User: A helix of my target, an XRE family transcriptional regulator, presents an isoleucine that my nanobody cradles between framework and loops.

Target: MDSASELRERVKTMRRSAMAAALRNINLHVFKSKASAKQLSEYVADRLEVEPIEVRLWLIGEGVPESHVAGLLAVLNENSVWARHQLLPSERLAKAYEEDLYA

Starting nanobody: QVQLVESGGGSVQAGGSLRLSCAASGVTDSFVIMGWFRQAPGKQREFVAAISESGRYTYYADSVKGRFTITRDNAKNTMYLQMDSLKPEDTAVYYCNAIDDDYDISGDNYWGQGTQVTVSS

In silico complex, binder last:
């Protein structure tokens, strides 16, 4: 019960961190690591047809919404190799990953 | 220089309401995003709600949707969290958070010191 609640919170943290990592990856490959958070948000927002502020909200919230995962993957995969689970880890994957990290 | 000060915390019975405030000072301009996080004893800090500068965009954690409302008064540089239908699970220290236009995605943003909310059954 409490352990399941804690795992759900870890998943949300992982999704938030994955969103930050995605933007860093785009910065590296598209902007040679020279874009501001504003420029990155604008770049992603244009391609996903959302407002730039929504992308910034994903960074402090719970990561990319499920409705925009495919679009964000398309942007990332122009220059990288990303899979859905790297943006939206499940509770099962988060538990397995955590166990490997501390083993 | 920049300070975020929470207020409005306290103790309330389940089903009750509280309104938190976060006043910003020491800034020359408004923040692009302000938000609330909370941390219960022994748990990770979790996202609660966020609001854009214009107030047009709001975002809520699933656990609080329909019960909490975030608002912003830019004339007073103050953000509010109206908390209704409170549950014991909402017991936590609530922190306000702000991001200015110069925010680096790898850098720190601004945090308040926290205000305690306690919900009794």
């Amino acid at each position: 019960m409490d352990s399941a609640s804690e795992l759900r919170e870890r998943v949300k943290t992982m999704r938030r961190s994955a969103m930050a990592a995605a933007l860093r990856n785009i910065n590296l490959h598209v902007f040679k690591s020279k874009a501001s958070a504003k420029q990155l948000s604008e770049y992603v927002a244009d391609r996903l047809e959302v407002e730039p502020i929504e992308v910034r909200l994903w960074l402090i919230g719970e990561g990319v919404p499920e409705s925009h995962v495919a679009g964000l993957l398309a942007v990332l995969n122009e220059n990288s190799v990303w899979a859905r689970h790297q943006l939206l880890p499940s509770e099962r994957l988060a538990k397995a990953y955590e166990e490997d990290l501390y083993a | 220089q920049v300070q975020l000060v929470e207020s409005g915390g306290g103790s309330v019975q389940a089903g009750g309401s509280l309104r938190l405030s976060c006043a910003a000072s020491g800034v020359t301009d408004s923040f692009v995003i302000m938000g609330w996080f909370r941390q219960a004893p022994g748990k990770q800090r979790e996202f609660v709600a966020a609001i854009s500068e214009s107030g047009r965009y709001t975002y809520y954690a699933d656990s609080v949707k329909g019960r909490f409302t975030i608002t912003r008064d830019n004339a007073k540089n103050t953000m509010y969290l109206q908390m209704d239908s409170l549950k014991p699970e909402d017991t936590a220290v609530y922190y306000c958070n702000a991001i200015d236009d110069d925010y680096d995605i790898s850098g720190d943003n601004y945090w308040g010191q926290g205000t305690q909310v306690t919900v009794s059954s």

Reply: That is target I60, numbering each chain sequentially rather than by an antibody scheme. All structures and binding outcomes here are computed, not measured. Each variant is compared with the template, the best design so far.

User: My V32, in CDR1, grazes target I53 and R56. In CDR2, Y57 rests on target I53, and Y59 on target L57 and G61. I claim V32I+Y57H+Y59K binds better. Agree?

Reply: Agree, it is predicted to bind far better and becomes the template. The pose shifts: I32 packs against target A37, K38 and R56, while H57 keeps target I53 and K59 keeps target L57. Binder D101 trades its salt bridge to target R56 for hydrogen bonds to target S36 and A37. Isoleucine's extra carbon may help, but the credit is shared.

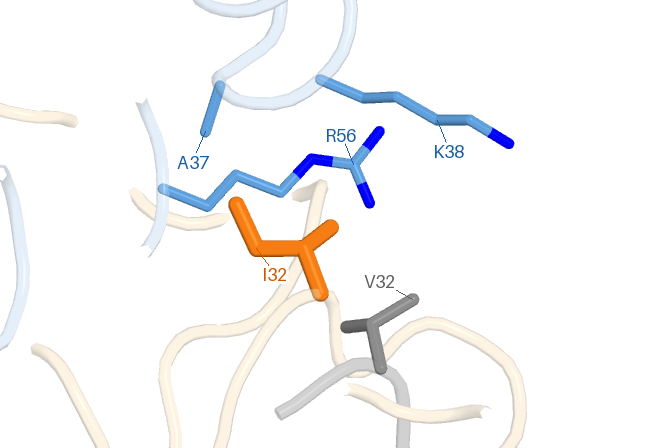
V32I beside target A37, K38 and R56, with the old side chain gray, the new orange and the target blue. In every panel, a dashed line is a polar contact in that particular model; the text counts only contacts that most of the models share.

User: In CDR2, A50 brushes target L57 and I60. In CDR3, Y103 skims target A37 and S106 meets target R24. Does A50N+Y103K+S106F help, or is it a liability?

Reply: It's a large predicted liability. No reliable pose emerges, so contacts can't identify the cause.

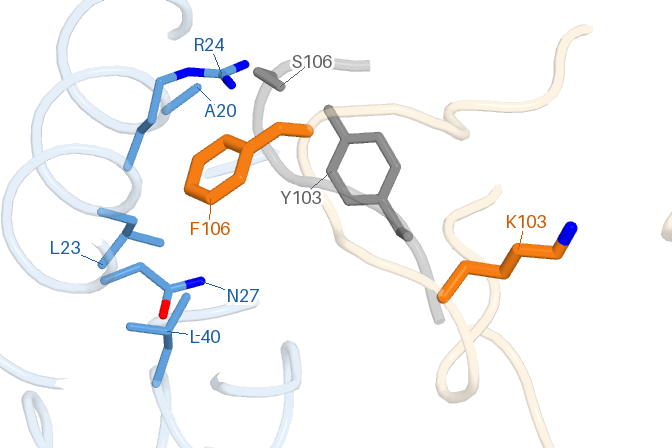
S106F and Y103K with target A20, L23, R24, N27 and L40.

User: I33, in CDR1, lies against target R56, L57 and I60. Will I33E engage the target more strongly?

Reply: No, far less strongly in the prediction, with no dependable pose. Glutamate's long, charged side chain may fit this spot poorly.

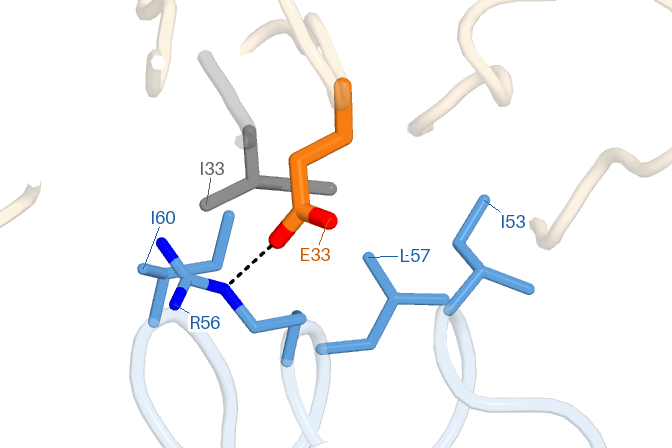
I33E with target I53, R56, L57 and I60.

User: I99, in CDR3, contacts target L59 and I60. True or false: I99S would outperform the template.

Reply: False, it is expected to underperform. S99 makes no lasting contact, the pose moves, and binder D101 loses hydrogen bonds. Serine is probably too small and polar to cover this hydrophobic pair.

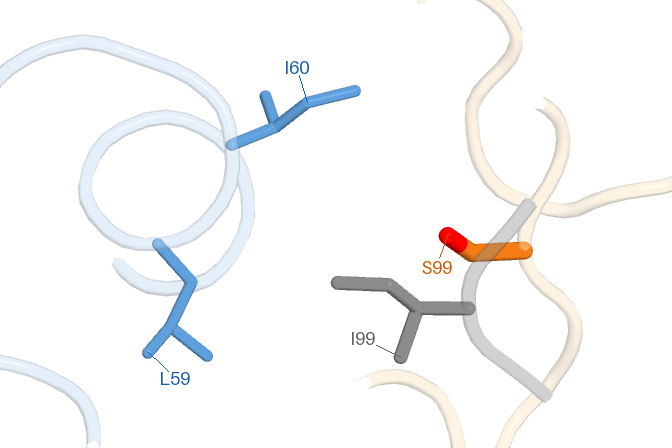
I99S with target L59 and I60.

User: Y103 only skims target A37. How do you rate Y103W?

Reply: Beneficial, by prediction, and it becomes the template. W103 packs against target A20, L23, R24, A37 and L59, and binder D104 gains a hydrogen bond to target N27. The broader indole ring likely fills a mostly nonpolar hollow between helices.

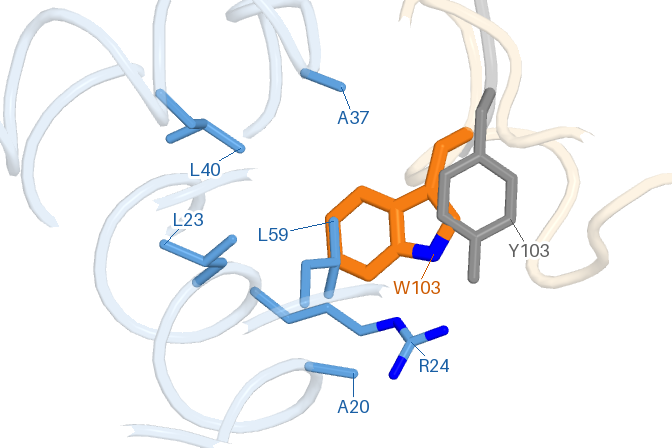
Y103W with target A20, L23, R24, A37, L40 and L59.

User: W103 fills that hollow, I99 covers target L59 and I60, and D104 pairs with target R24 and N27. Is I99V+W103Y+D104S worth synthesizing for tighter binding?

Reply: No, its predicted binding is far worse. The pose shifts, V99 retains only target I60, and neither Y103 nor S104 holds a contact. Shrinking all three probably loosens CDR3.

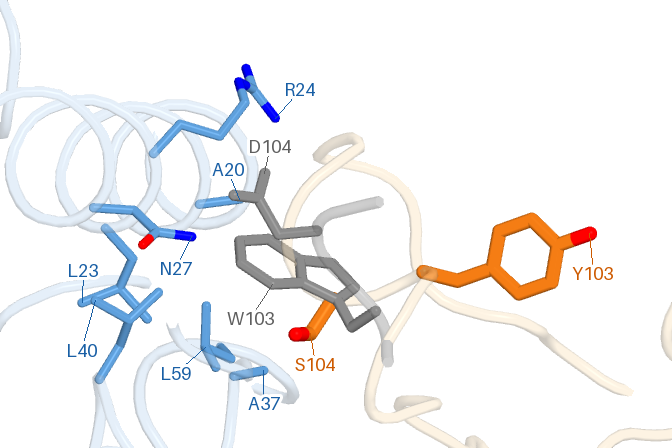
W103Y and D104S with target A20, L23, R24, N27, A37, L40 and L59.

User: I32 touches target A37 and R56, I99 target L59 and I60, and CDR3's G107 grazes target R24. I claim I32E+I99V+G107K binds better. Agree?

Reply: Disagree; it binds far worse in the model. E32 meets target I53 and forms a salt bridge with target R56, but leaves target A37. V99 loses target L59, and K107 finds no partner. The ion pair apparently can't repay the combined losses.

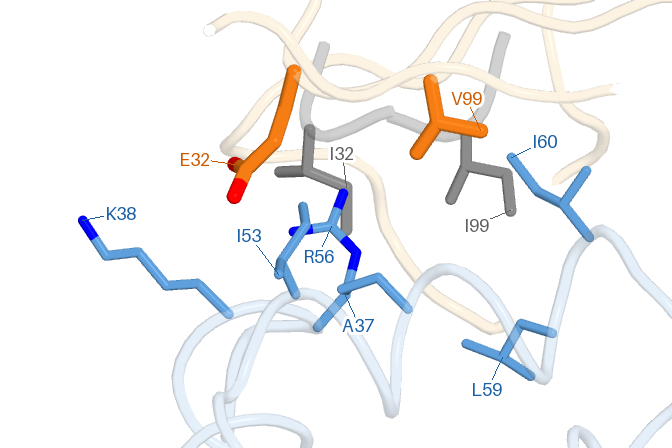
I32E and I99V with target A37, K38, I53, R56, L59 and I60.

User: With I32 on target A37 and R56, K59 on target L57, and G107 near target R24, does I32V+K59L+G107S help or hurt?

Reply: It's predicted to hurt. V32 and L59 only brush the target, S107 has no stable contact, and binder D101 loses hydrogen bonds to target S36 and A37. Valine may be too short to support that arrangement, though it isn't tested alone.

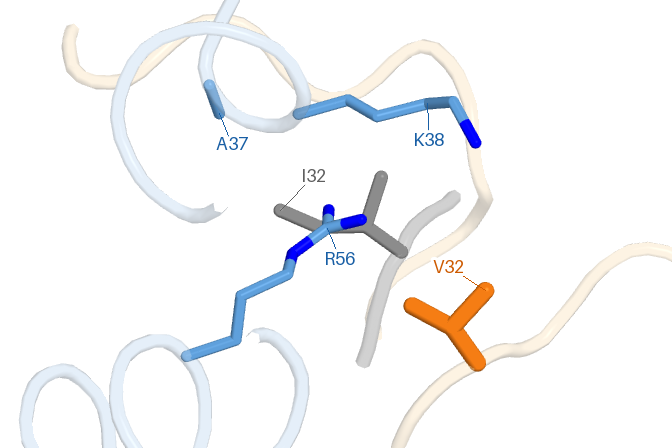
I32V with target A37, K38 and R56.

User: In CDR2, S52 and H57 rest on target I53, and K59 on target L57. Will S52G+H57R+K59L engage more strongly?

Reply: Yes, more strongly by prediction, making it the template. R57 lies along target I53 and L57 and forms a salt bridge with target E54. Binder L59 keeps target L57, while G52 hardly reaches target I53. Arginine plausibly suits a hydrophobic patch edged by an acid, but its share is unknown.

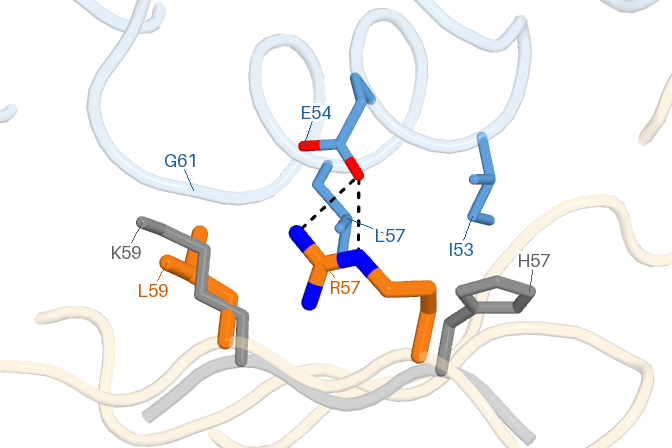
H57R and K59L with target I53, E54, L57 and G61.

User: A50 sits on target I60, G52 near target I53, and my L59 on target L57. True or false: A50G+G52S+L59Y would outperform the template.

Reply: False, it is predicted to fall far short, without a trustworthy pose. Losing alanine's methyl against target I60 could matter, but the cause is unresolved.

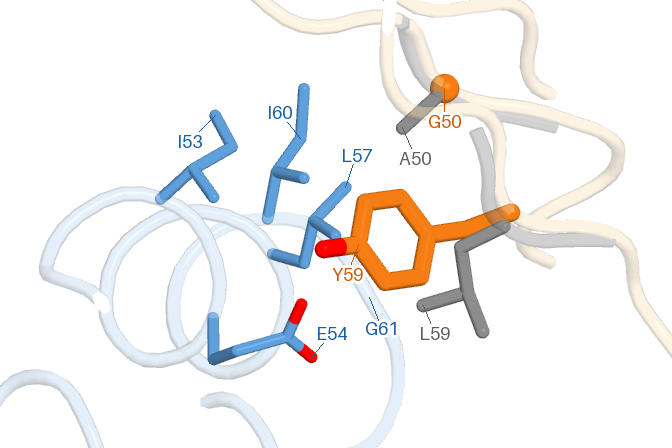
L59Y and A50G, laid onto the template's pose, with target I53, E54, L57, I60 and G61.

User: G52 grazes target I53, my E53 makes no regular contact, and D104 hydrogen-bonds to target N27. Rate G52N+E53Y+D104W.

Reply: Very harmful, the prediction says, and no convincing pose forms. All three side chains grow, so crowding is possible, though no contacts show it.

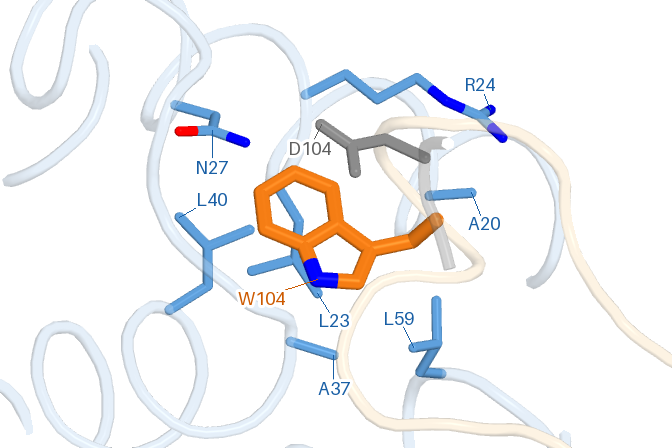
D104W, laid onto the template's pose, with target A20, L23, R24, N27, A37, L40 and L59.

User: My T58 brushes target L57, D101 hydrogen-bonds along target S36, A37 and K38, and W103 occupies its hollow. Is T58F+D101Y+W103Y worth making?

Reply: No, expect far worse binding. The pose shifts, and all three new rings make only glancing contact. Losing both aspartate's hydrogen bonds and tryptophan's packing probably unseats CDR3.

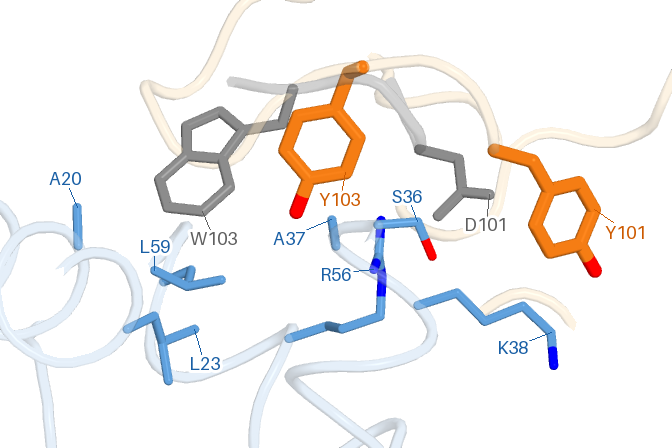
W103Y and D101Y with target A20, L23, S36, A37, K38, R56 and L59.

User: I32 contacts target K38 and R56, R57 spans target I53, E54 and L57, and CDR3's D108 has no settled partner. I claim I32F+R57L+D108S binds better. Agree?

Reply: Disagree; modelled binding is far worse. F32 sits on target I53 and R56, binder L57 keeps only target I53, and S108 stays unengaged. The pose moves and framework contacts break. The ring's bulk or the lost salt bridge could be responsible.

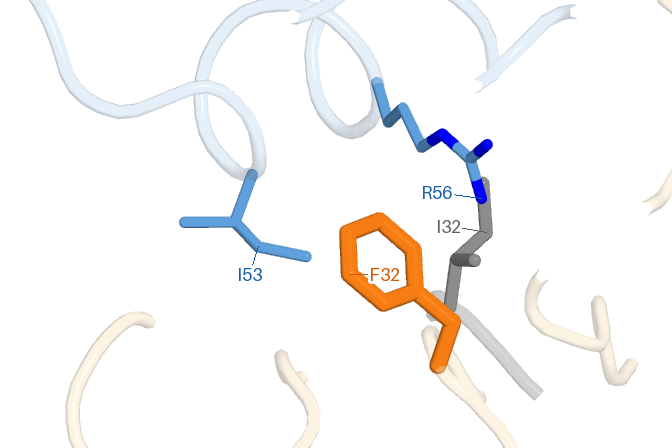
I32F with target I53 and R56, the template laid onto the variant's pose.

User: G35, in CDR1, grazes target I60, my L59 meets target L57, and D101 holds target S36 through K38. Is G35W+L59F+D101Q an improvement or a liability?

Reply: A severe predicted liability, with no credible pose. Tryptophan may lack room beside target I60, though the other substitutions could contribute.

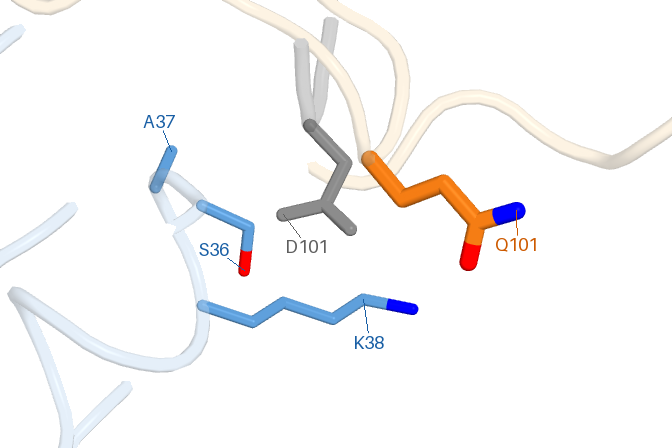
D101Q, laid onto the template's pose, with target S36, A37 and K38.

User: I33 still lies against target R56, L57 and I60. Will I33D engage more strongly?

Reply: No, about as strongly in the prediction, so the template stays. D33 gives up target L57 and I60 but forms a salt bridge with target R56, which seemingly compensates. The shorter acid may place its charge better than glutamate, although that was tried on an earlier template.

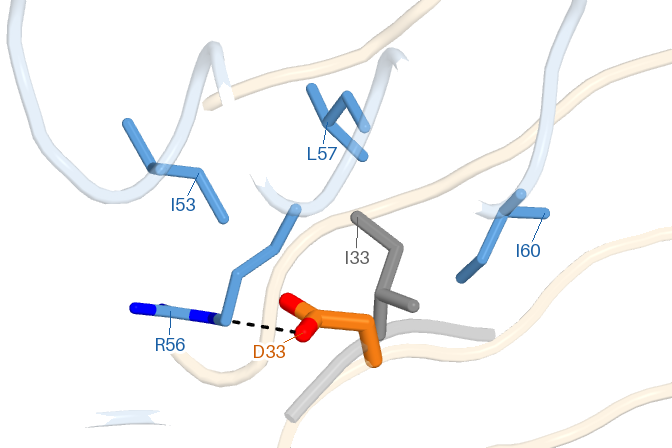
I33D with target I53, R56, L57 and I60.

User: W103 contacts target A20, L23, R24, A37 and L59. True or false: W103Y alone would outperform the template.

Reply: False, it is predicted to underperform. Y103 keeps only target A37, and binder D104 loses its bond to target N27. This reversal supports the idea that the hollow needs the larger ring.

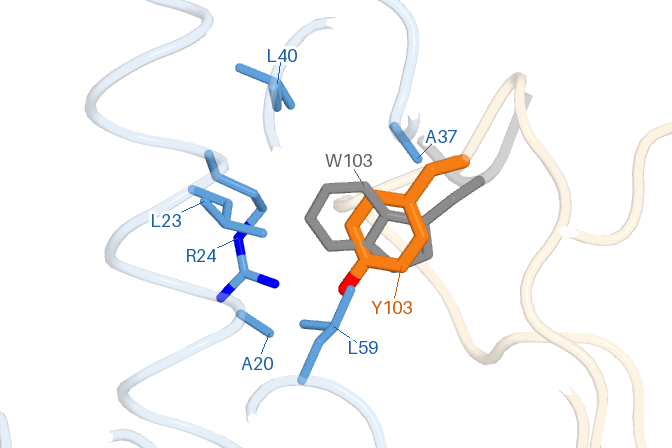
W103Y with target A20, L23, R24, A37, L40 and L59.

User: I32 meets target K38 and R56, my L59 target L57, and D104 target N27. Rate I32T+L59H+D104E.

Reply: Very harmful, as modelled. T32 and H59 scarcely reach the target, E104 holds no contact, and binder D101 loses its bond to target S36. Polar replacements likely weaken the packing, and the longer acid may miss target N27.

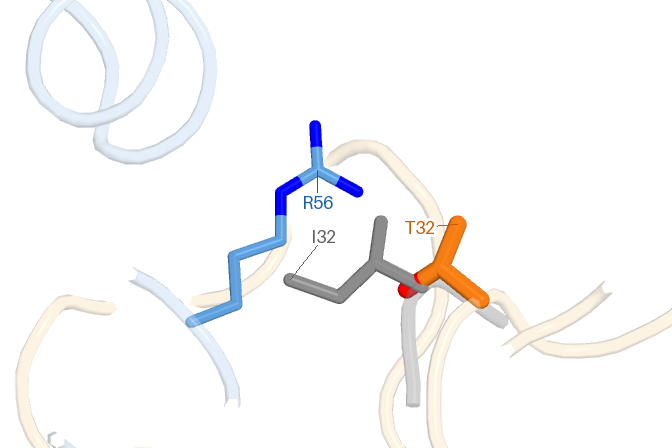
I32T with target R56, the template laid onto the variant's pose.

User: G35 borders target I60, D101 bonds to target S36 through K38, and D104 to target N27. Is G35L+D101E+D104Y worth synthesizing?

Reply: No, it is expected to bind far worse, and no pose is dependable. Crowding or disrupted hydrogen bonds are possible causes, but can't be separated.

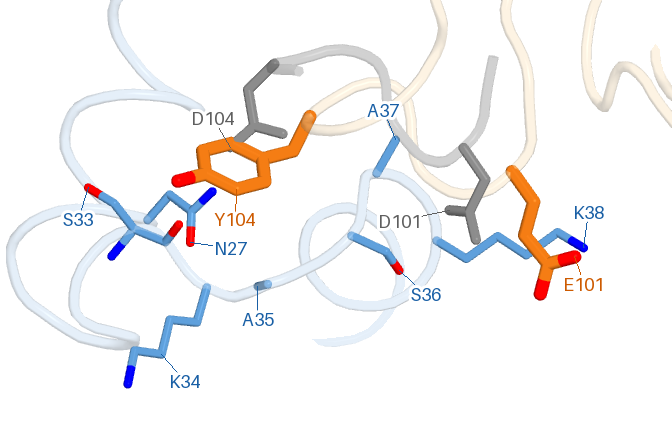
D104Y and D101E, laid onto the template's pose, with target N27, S33, K34, A35, S36, A37 and K38.

User: Which design comes out best?

Reply: The one carrying V32I+S52G+Y57R+Y59L+Y103W. It has a confidently modelled interface and is predicted to bind far better than the start.

Final nanobody: QVQLVESGGGSVQAGGSLRLSCAASGVTDSFIIMGWFRQAPGKQREFVAAIGESGRRTLYADSVKGRFTITRDNAKNTMYLQMDSLKPEDTAVYYCNAIDDDWDISGDNYWGQGTQVTVSS

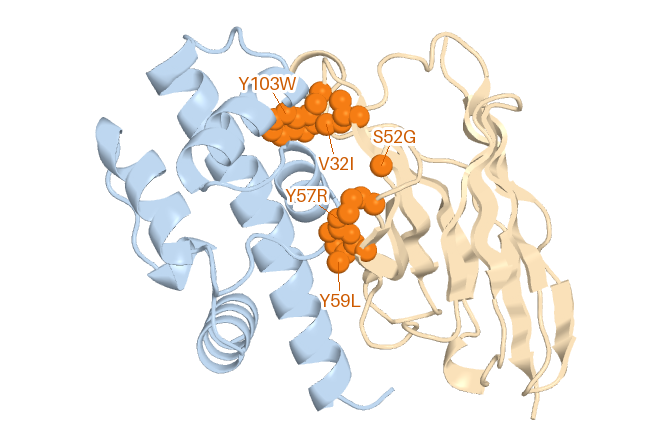
The final complex, target pale blue and binder pale orange, with side chains that differ from the start as orange spheres.

User: What does this target want from a binder?

Reply: The predictions favor hydrophobic cover for target I60, supplied by binder I33, F37, F47, A50 and I99, and tryptophan at binder 103 for the hollow around target L23, A37 and L59. Single substitutions support W103 and I99 most directly.

On evidence from combined substitutions, they also favor binder I32 against target K38 and R56, binder R57 reaching target E54, and binder L59 on target L57. Short aspartates at binder 101 and 104 suit the target's S36 to K38 stretch and N27.

They disfavor serine at binder 99, tyrosine at 103 and glutamate at 33, although aspartate at 33 is tolerated. Bulk at binder 35 and replacements of either CDR3 anchoring aspartate also look risky, though these appear only alongside other changes.